# Trying replacements in a nanobody against peptidyl-tRNA hydrolase

Our target was peptidyl-tRNA hydrolase from Caudoviricetes: MEKPVLKYKCYILLREDLEMPQGKFAVQVGHGIDQAWSKYLEYKNSSNTNDIIAVSNFEDWVSEGRRKIVLRLKDEDHMNKIKEKIQSNSTEPYFVHDIFDYGFNFFDGLTQTGLIIYPTQCEISAVKRLRCW

Our starting nanobody, numbered sequentially along the chain, was: EVQLLESGGGLVQPGGSLRLSCAASGRTSSINDMAWFRQAPGKERELVSEIWDTGITNYADSVKGRFTISRDNSKNTLYLQMNSLKPEDTAVYYCNADTKVSGIIIDYWGQGTLVTVSS

The two are predicted to dock like this:
């Protein structure tokens, strides 16, 4: 029949200033998705109304095909500005999480490589002007 | 609904300056963030600079230090001061604004103003 309209997306925002090789870059997407699943499991164990909604959003995202959009962050300062803008919105602050790499090989120790926005159908002004990778 | 009207484009020699303006009208109280984009012939449209409702600004690396974005909320006007212009700055410059009402974000675009930098 008709294709369903895709409503849900997971935004993964990665720092381009780190000049990560392709393999390391791909691993950061994986780290972001691991974080999203970890949060889903945390929310699933909660009876809080907002957490119940978050569980529903995630499960709908999964059922739609887990669309991911990977966007560019210029540097750490830009990343911090974007995170703060997302957090200052009363409807969005719990949706953004840090992506860390433990720095076992490429980086010198624990490094924040980006941000992940938990699956949502909400439009997010902070990411509207970011370029795709 | 928001309407955006750019002005200030023109022909200028390398090293010269121009100031672009973008007057916003309509439901301007719902405007959130504003930006300047540009598109050179045969190229993708690119973000030049943006200014958020908080006053925080961001610039493309190619214009940082030469261009200054500002907004005057009392006049609902966005500005781009362009100094030390180079031939590679030649493009159509577009004003962009978004509104956020009840969780819905709508983008508005101006018609564009041409900037030509050539000797």
């Amino acid at each position: 029949m008709e294709k369903p309209v895709l409503k849900y997306k997971c935004y993964i925002l990665l720092r381009e200033d780190l000049e990560m090789p392709q393999g390391k870059f791909a691993v950061q997407v994986g780290h972001g998705i691991d974080q999203a699943w970890s949060k889903y499991l945390e929310y699933k164990n909660s009876s809080n109304t907002n957490d119940i909604i978050a569980v529903s959003n995630f499960e709908d995202w999964v059922s739609e095909g887990r669309r991911k959009i990977v966007l560019r962050l210029k540097d750490e300062d830009h990343m911090n500005k974007i995170k703060e803008k997302i957090q200052s919105n009363s409807t969005e602050p719990y949706f953004v999480h840090d992506i860390f790499d433990y720095g076992f090989n490429f980086f010198d120790g624990l490094t924040q490589t980006g941000l992940i926005i938990y699956p949502t159908q909400c439009e997010i002004s902070a990411v509207k002007r970011l370029r795709c990778w | 609904e928001v309407q955006l009207l750019e002005s200030g484009g023109g022909l200028v020699q390398p090293g010269g300056s121009l100031r672009l303006s973008c007057a916003a009208s309509g439901r301007t109280s719902s405007i959130n963030d504003m930006a300047w984009f540009r598109q050179a012939p045969g190229k993708e449209r690119e973000l030049v600079s943006e200014i958020w409702d908080t006053g925080i600004t961001n610039y493309a690396d190619s214009v940082k230090g030469r261009f200054t974005i500002s907004r005057d909320n009392s006049k609902n006007t966005l500005y781009l001061q362009m100094n030390s212009l180079k031939p590679e700055d030649t493009a159509v410059y577009y004003c962009n604004a978004d509104t956020k009402v009840s969780g819905i974000i709508i983008d508005y675009w101006g018609q564009g103003t041409l900037v030509t930098v050539s000797s």

All the structures and binding effects here were computed, and only experiments could confirm them.

## Trial 1

We began with aspartate 98 to asparagine, in the binder's CDR3, where the aspartate formed a salt bridge with the target's Arg129. The prediction was a large loss of binding, so the starting design remained the incumbent, our best so far. No reliable pose emerged. Asparagine has nearly the same shape but no charge, which suggested that the charge mattered.

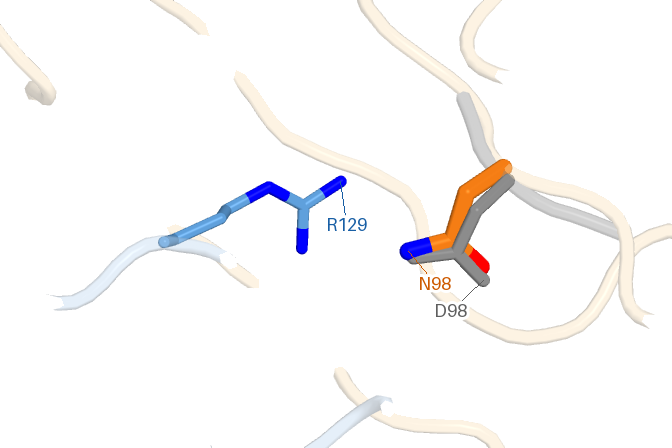
Aspartate 98 to asparagine beside the target's Arg129, with the old side chain gray, the new one orange and the target blue. Only one of the repeated predictions is pictured each time, with dashes for its possible hydrogen bonds; the text follows the consensus of the predictions, so the two can differ.

## Trial 2

Next came asparagine 58 to isoleucine in CDR2, where the asparagine hydrogen-bonded to the target's Lys81. The modelled consequence was a large gain, and this became the incumbent. Ile58 lay against the target's helical His78, while binder Asp33 lost its salt bridge to target Arg129. Nonpolar contact with the ring was probably worth more than the old hydrogen bond.

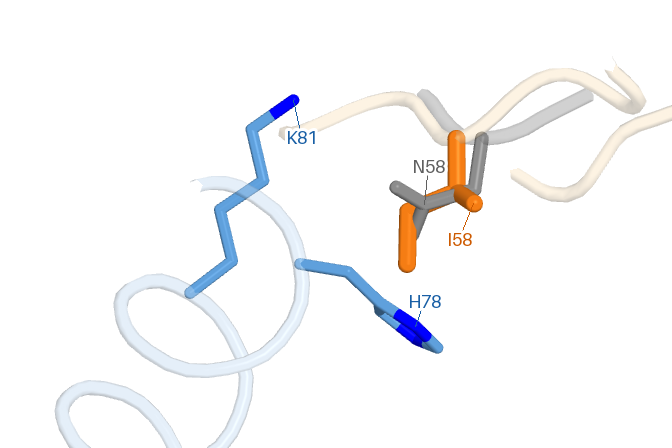
Asparagine 58 to isoleucine, with the target's His78 and Lys81.

## Trial 3

We paired threonine 57 to tyrosine with isoleucine 105 to tryptophan. Thr57's backbone bonded to target Lys81; Ile105, in CDR3, rested on target Glu123, Ile124, Ser125 and Lys128, with a backbone bond to Glu123. Predicted binding was impaired, and the incumbent stayed. In a different pose, Tyr57 met target Asp75 and His78, and Trp105 met Glu84, Lys85 and Asn89. Either bulky ring might have disturbed the fit.

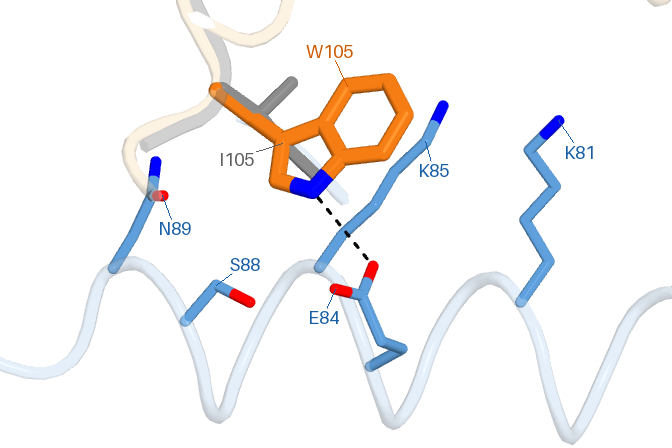
Isoleucine 105 to tryptophan near target Lys81, Glu84, Lys85, Ser88 and Asn89, with the old binder superimposed on the new pose.

## Trial 4

Isoleucine 104 to lysine changed a CDR3 residue that only grazed the target's Glu123. Introducing it lowered predicted binding, and we dropped it. The pose shifted, leaving the lysine brushing target Ser88 and Thr91. Binder Asp33 and Asp53 gained salt bridges to target Lys81, but binder Trp52 traded Ile82 and Lys85 for His78, and binder Ala35 left Arg129. The new contacts apparently did not compensate.

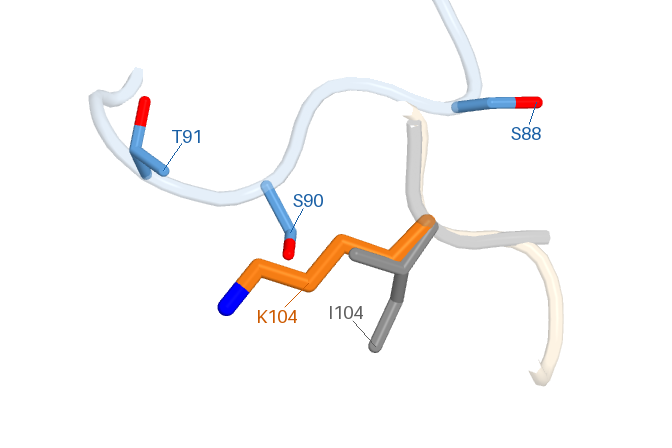
Isoleucine 104 to lysine near target Ser88, Ser90 and Thr91, with the old binder superimposed on the new pose.

## Trial 5

Then came isoleucine 56 to leucine, where CDR2 leaned on the target's Lys81. The computed effect was strongly unfavorable, and the incumbent held. Leucine still touched Lys81, so the contacts did not explain the result. Perhaps branching next to the backbone, which leucine lacks, helped shape the loop.

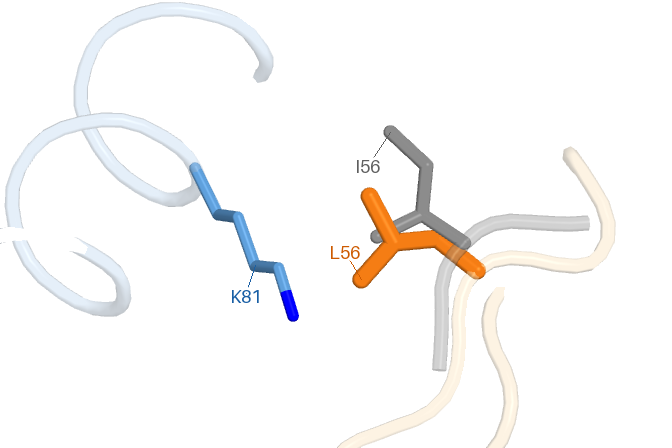
Isoleucine 56 to leucine, with the target's Lys81.

## Trial 6

We tried isoleucine 58 to serine at the contact with the target's His78. In this binder, the replacement greatly impaired predicted binding and was discarded. Serine found no stable partner, and binder Ile56 came off target Lys81. A small polar side chain presumably could not supply the nonpolar surface this spot favored.

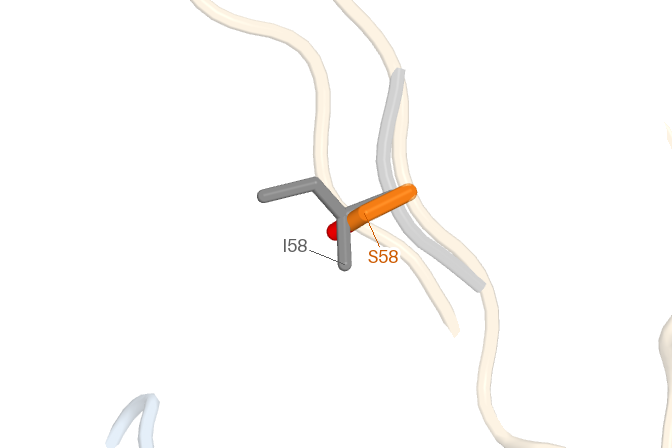
Isoleucine 58 to serine, with the old binder superimposed on the new pose and no target residue near enough to draw.

## Trial 7

In CDR1 we made aspartate 33 to glutamine. The aspartate had a salt bridge to the target's Lys85 and a backbone hydrogen bond to Arg129. The prediction was a large loss, leaving the incumbent in place. The variant could not be placed with confidence, plausibly because a neutral amide could not balance those positive neighbors.

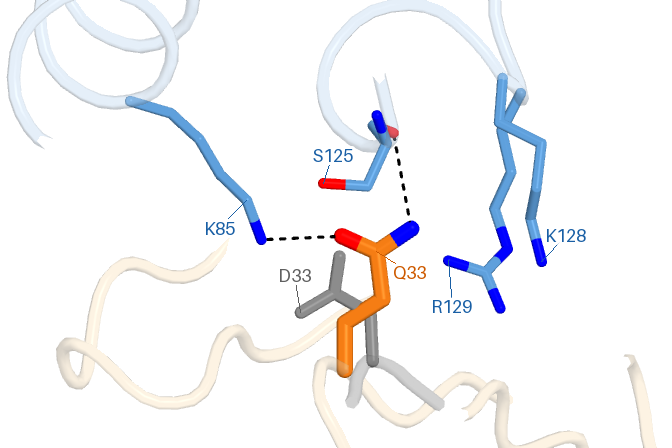
Aspartate 33 to glutamine, with the target's Lys85, Ser125, Lys128 and Arg129.

## Trial 8

We combined isoleucine 56 to threonine, against target Lys81, with isoleucine 105 to aspartate, against the target's stretch from Glu123 to Lys128. Modelled complex formation suffered, and neither was kept. Thr56 stayed on Lys81, but Asp105 only skimmed Ser125 and Lys128, and binder Asp33 lost its backbone bond to target Arg129. Reduced nonpolar contact was a possible cause, though the pair could not be separated here.

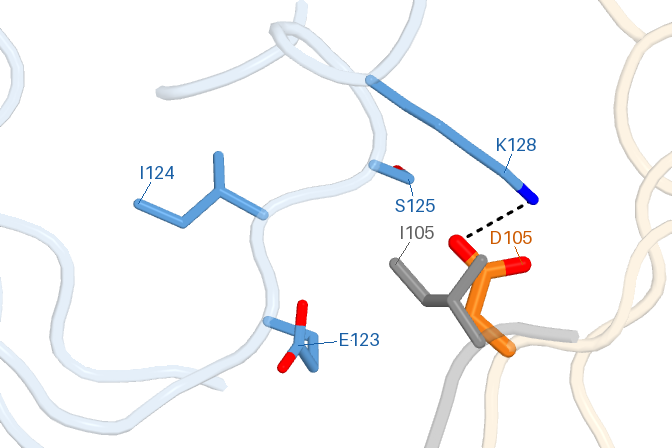
Isoleucine 105 to aspartate, with the target's Glu123, Ile124, Ser125 and Lys128.

## Trial 9

Lysine 100 to aspartate reversed a CDR3 charge that paired with Glu92, in a target loop. Predicted binding was severely impaired, so the incumbent stood. Asp100 made no lasting contact, and the backbone bonds from binder Asp33 and Ile105 to the target disappeared. An acid was probably unwelcome near the target's Glu92 and Glu123.

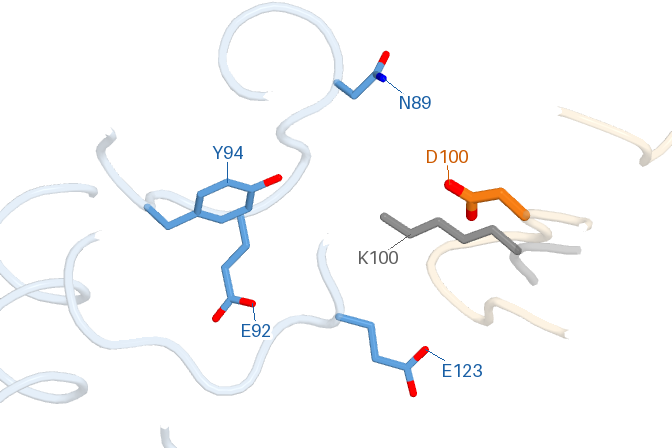
Lysine 100 to aspartate, with the target's Asn89, Glu92, Tyr94 and Glu123.

## Trial 10

We took isoleucine 56 to valine together with serine 102 to asparagine. Ile56 touched target Lys81, while Ser102, in CDR3, had no consistent partner. Introducing both raised predicted binding, giving a new incumbent. Val56 still touched Lys81 and Asn102 remained unengaged, so the contacts offered no explanation. Valine preserved isoleucine's branching, but neither replacement could take the credit alone.

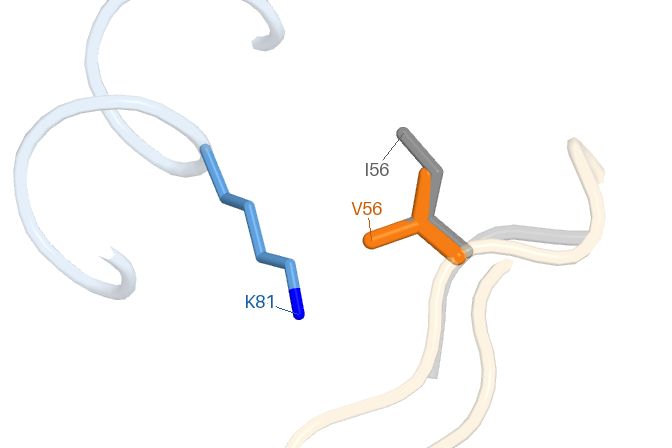
Isoleucine 56 to valine, with the target's Lys81.

## Trial 11

Aspartate 107 to leucine altered a CDR3 residue salt-bridged to the target's helical Lys128. The computed effect was favorable, and this became the incumbent. Leucine now nestled against that same lysine. Lysine has a long hydrocarbon stem, and covering it may have been worth more than pairing with its charged tip.

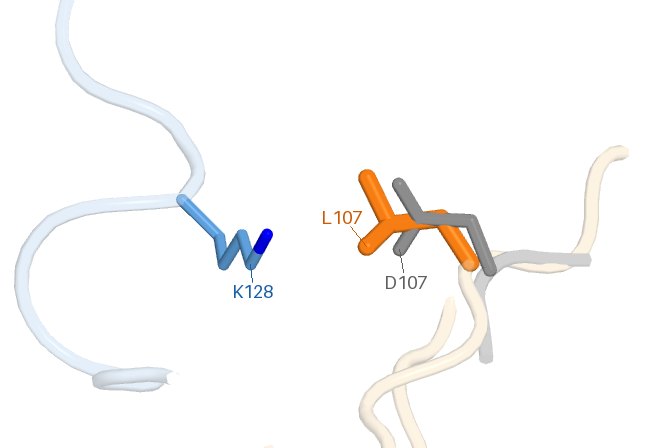
Aspartate 107 to leucine, with the target's Lys128.

## Trial 12

We tried aspartate 33 to serine, again where the binder held target Lys85 and Arg129. Once introduced, it sharply impaired predicted binding and was set aside. No dependable pose appeared. Neither a longer nor a shorter neutral residue had served, pointing toward a need for the charge.

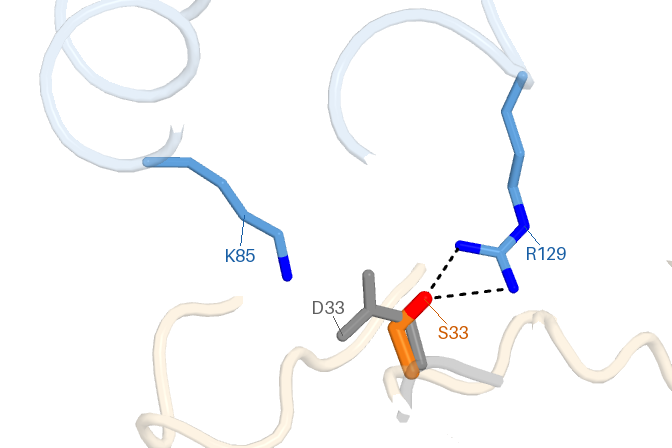
Aspartate 33 to serine, with the target's Lys85 and Arg129.

## Trial 13

Isoleucine 58 to arginine came with tyrosine 59 to leucine. These CDR2 residues respectively rested on target His78 and grazed Lys74. The prediction was a large loss, and the incumbent remained. Arg58 formed a salt bridge with target Asp75, while Leu59 had no stable partner. Binder Val56 and Thr57 left target Lys81, and binder Glu50 no longer lay snugly against Arg129. The new bridge apparently could not offset this, whichever replacement was responsible.

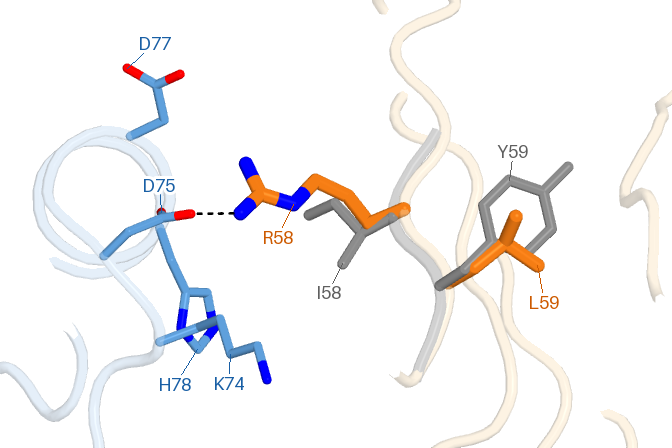
Isoleucine 58 to arginine and tyrosine 59 to leucine near target Lys74, Asp75, Asp77 and His78, with the old binder superimposed on the new pose.

## Trial 14

We made isoleucine 105 to aspartate alone, where isoleucine covered target Glu123, Ile124, Ser125 and Lys128. The modelled consequence was weaker binding, and we kept the incumbent. Asp105 retained the backbone bond to Glu123 and contact with Ser125 and Lys128, and binder Asp98 also reached Lys128. But Asp105 lost Ile124 and brought its charge close to Glu123, so repulsion probably compounded the poorer packing.

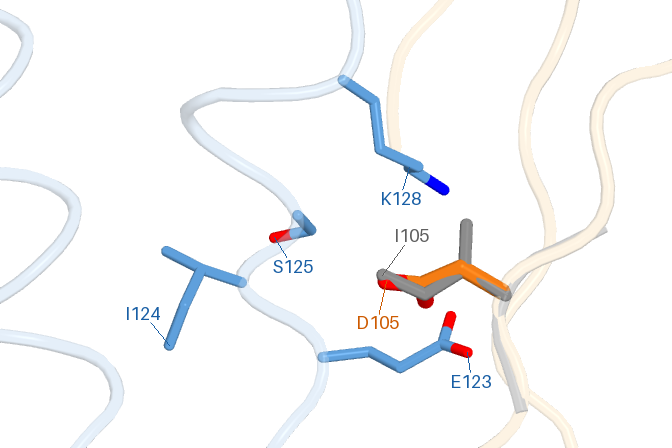
Isoleucine 105 to aspartate, with the target's Glu123, Ile124, Ser125 and Lys128.

## Trial 15

Aspartate 33 to lysine reversed the charge facing target Lys85 and Arg129. Predicted binding was greatly impaired, and the incumbent held. Again there was no trustworthy pose. Like glutamine and serine, lysine removed the acid, and it likely added repulsion.

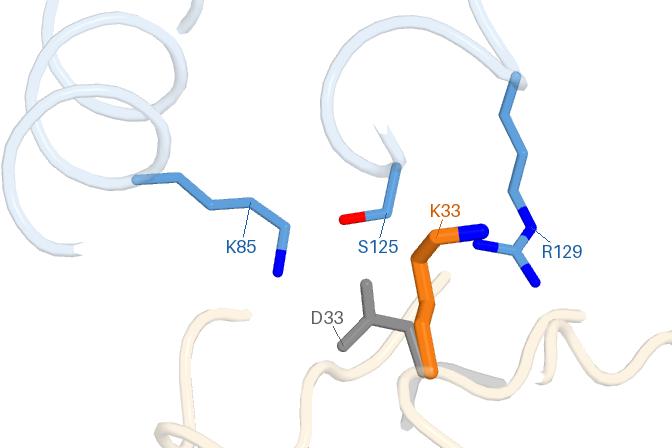
Aspartate 33 to lysine near target Lys85, Ser125 and Arg129, with the variant superimposed on the earlier design's pose.

## Trial 16

We joined tryptophan 52 to alanine with tyrosine 59 to methionine, both in CDR2. Trp52 spanned the target's helical Lys81, Ile82 and Lys85; Tyr59 brushed Lys74. Introducing the pair steeply lowered predicted binding, and it was dropped. Ala52 scarcely reached Lys85, and Met59 held nothing. Binder Glu50 switched from target Arg129 to Lys85, Val56 moved from target Lys81 to Glu84, and binder Asn32 bonded to Ser125. Losing the broad ring was a plausible cause, though never tested alone.

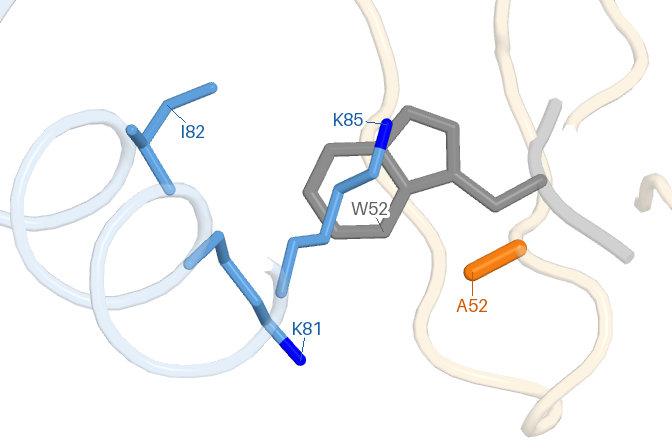
Tryptophan 52 to alanine, with the target's Lys81, Ile82 and Lys85.

## Trial 17

Glutamate 50 to tyrosine replaced a CDR2 acid that lay against the target's Arg129 and formed a salt bridge with it. The computed effect was strongly unfavorable, and the incumbent stayed. No convincing pose was found. Lost charge, added bulk or both may have spoiled the arginine's site.

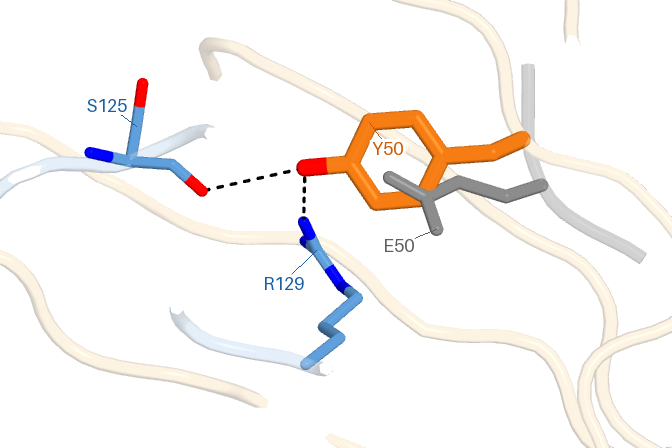
Glutamate 50 to tyrosine, with the target's Ser125 and Arg129.

## What the predictions favored

The best design came from trial 11 and carried Val56, Ile58, Asn102 and Leu107. It had a confidently modelled interface and far better predicted binding than the start.

Its sequence was: EVQLLESGGGLVQPGGSLRLSCAASGRTSSINDMAWFRQAPGKERELVSEIWDTGVTIYADSVKGRFTISRDNSKNTLYLQMNSLKPEDTAVYYCNADTKVNGIIILYWGQGTLVTVSS

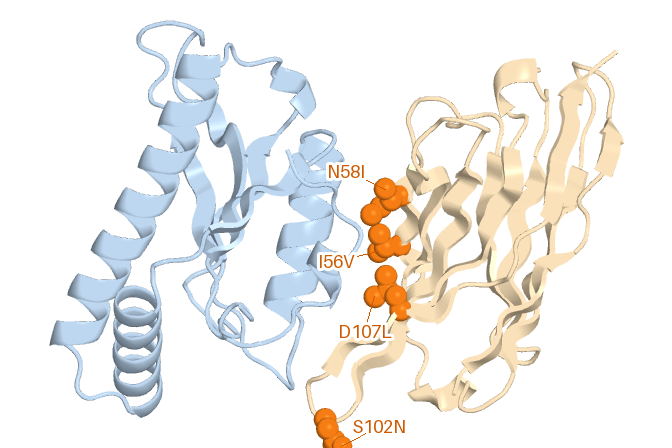
The final complex, with the target pale blue, the binder pale orange and the side chains that differ from the start as orange spheres.

So what did this target want? The predictions favored acids at binder positions 50 and 98, around target Arg129, and at 33, facing Lys85. Every replacement tried at those positions left no reliable pose. They also favored lysine at binder 100, opposite target Glu92.

Elsewhere they favored nonpolar contact: isoleucine at binder 58 on target His78, isoleucine at 105 around Ile124, leucine at 107 on Lys128, and valine or isoleucine at 56 on Lys81. Tryptophan at 52 probably belonged with these, though its evidence came from a paired replacement.

In these models, the things to avoid were removing the central acids, putting acids near target Glu92 or Glu123, and placing leucine at binder 56, serine at 58 or lysine at 104. A salt bridge alone was no guarantee: at target Lys128, the predictions preferred a nonpolar neighbor.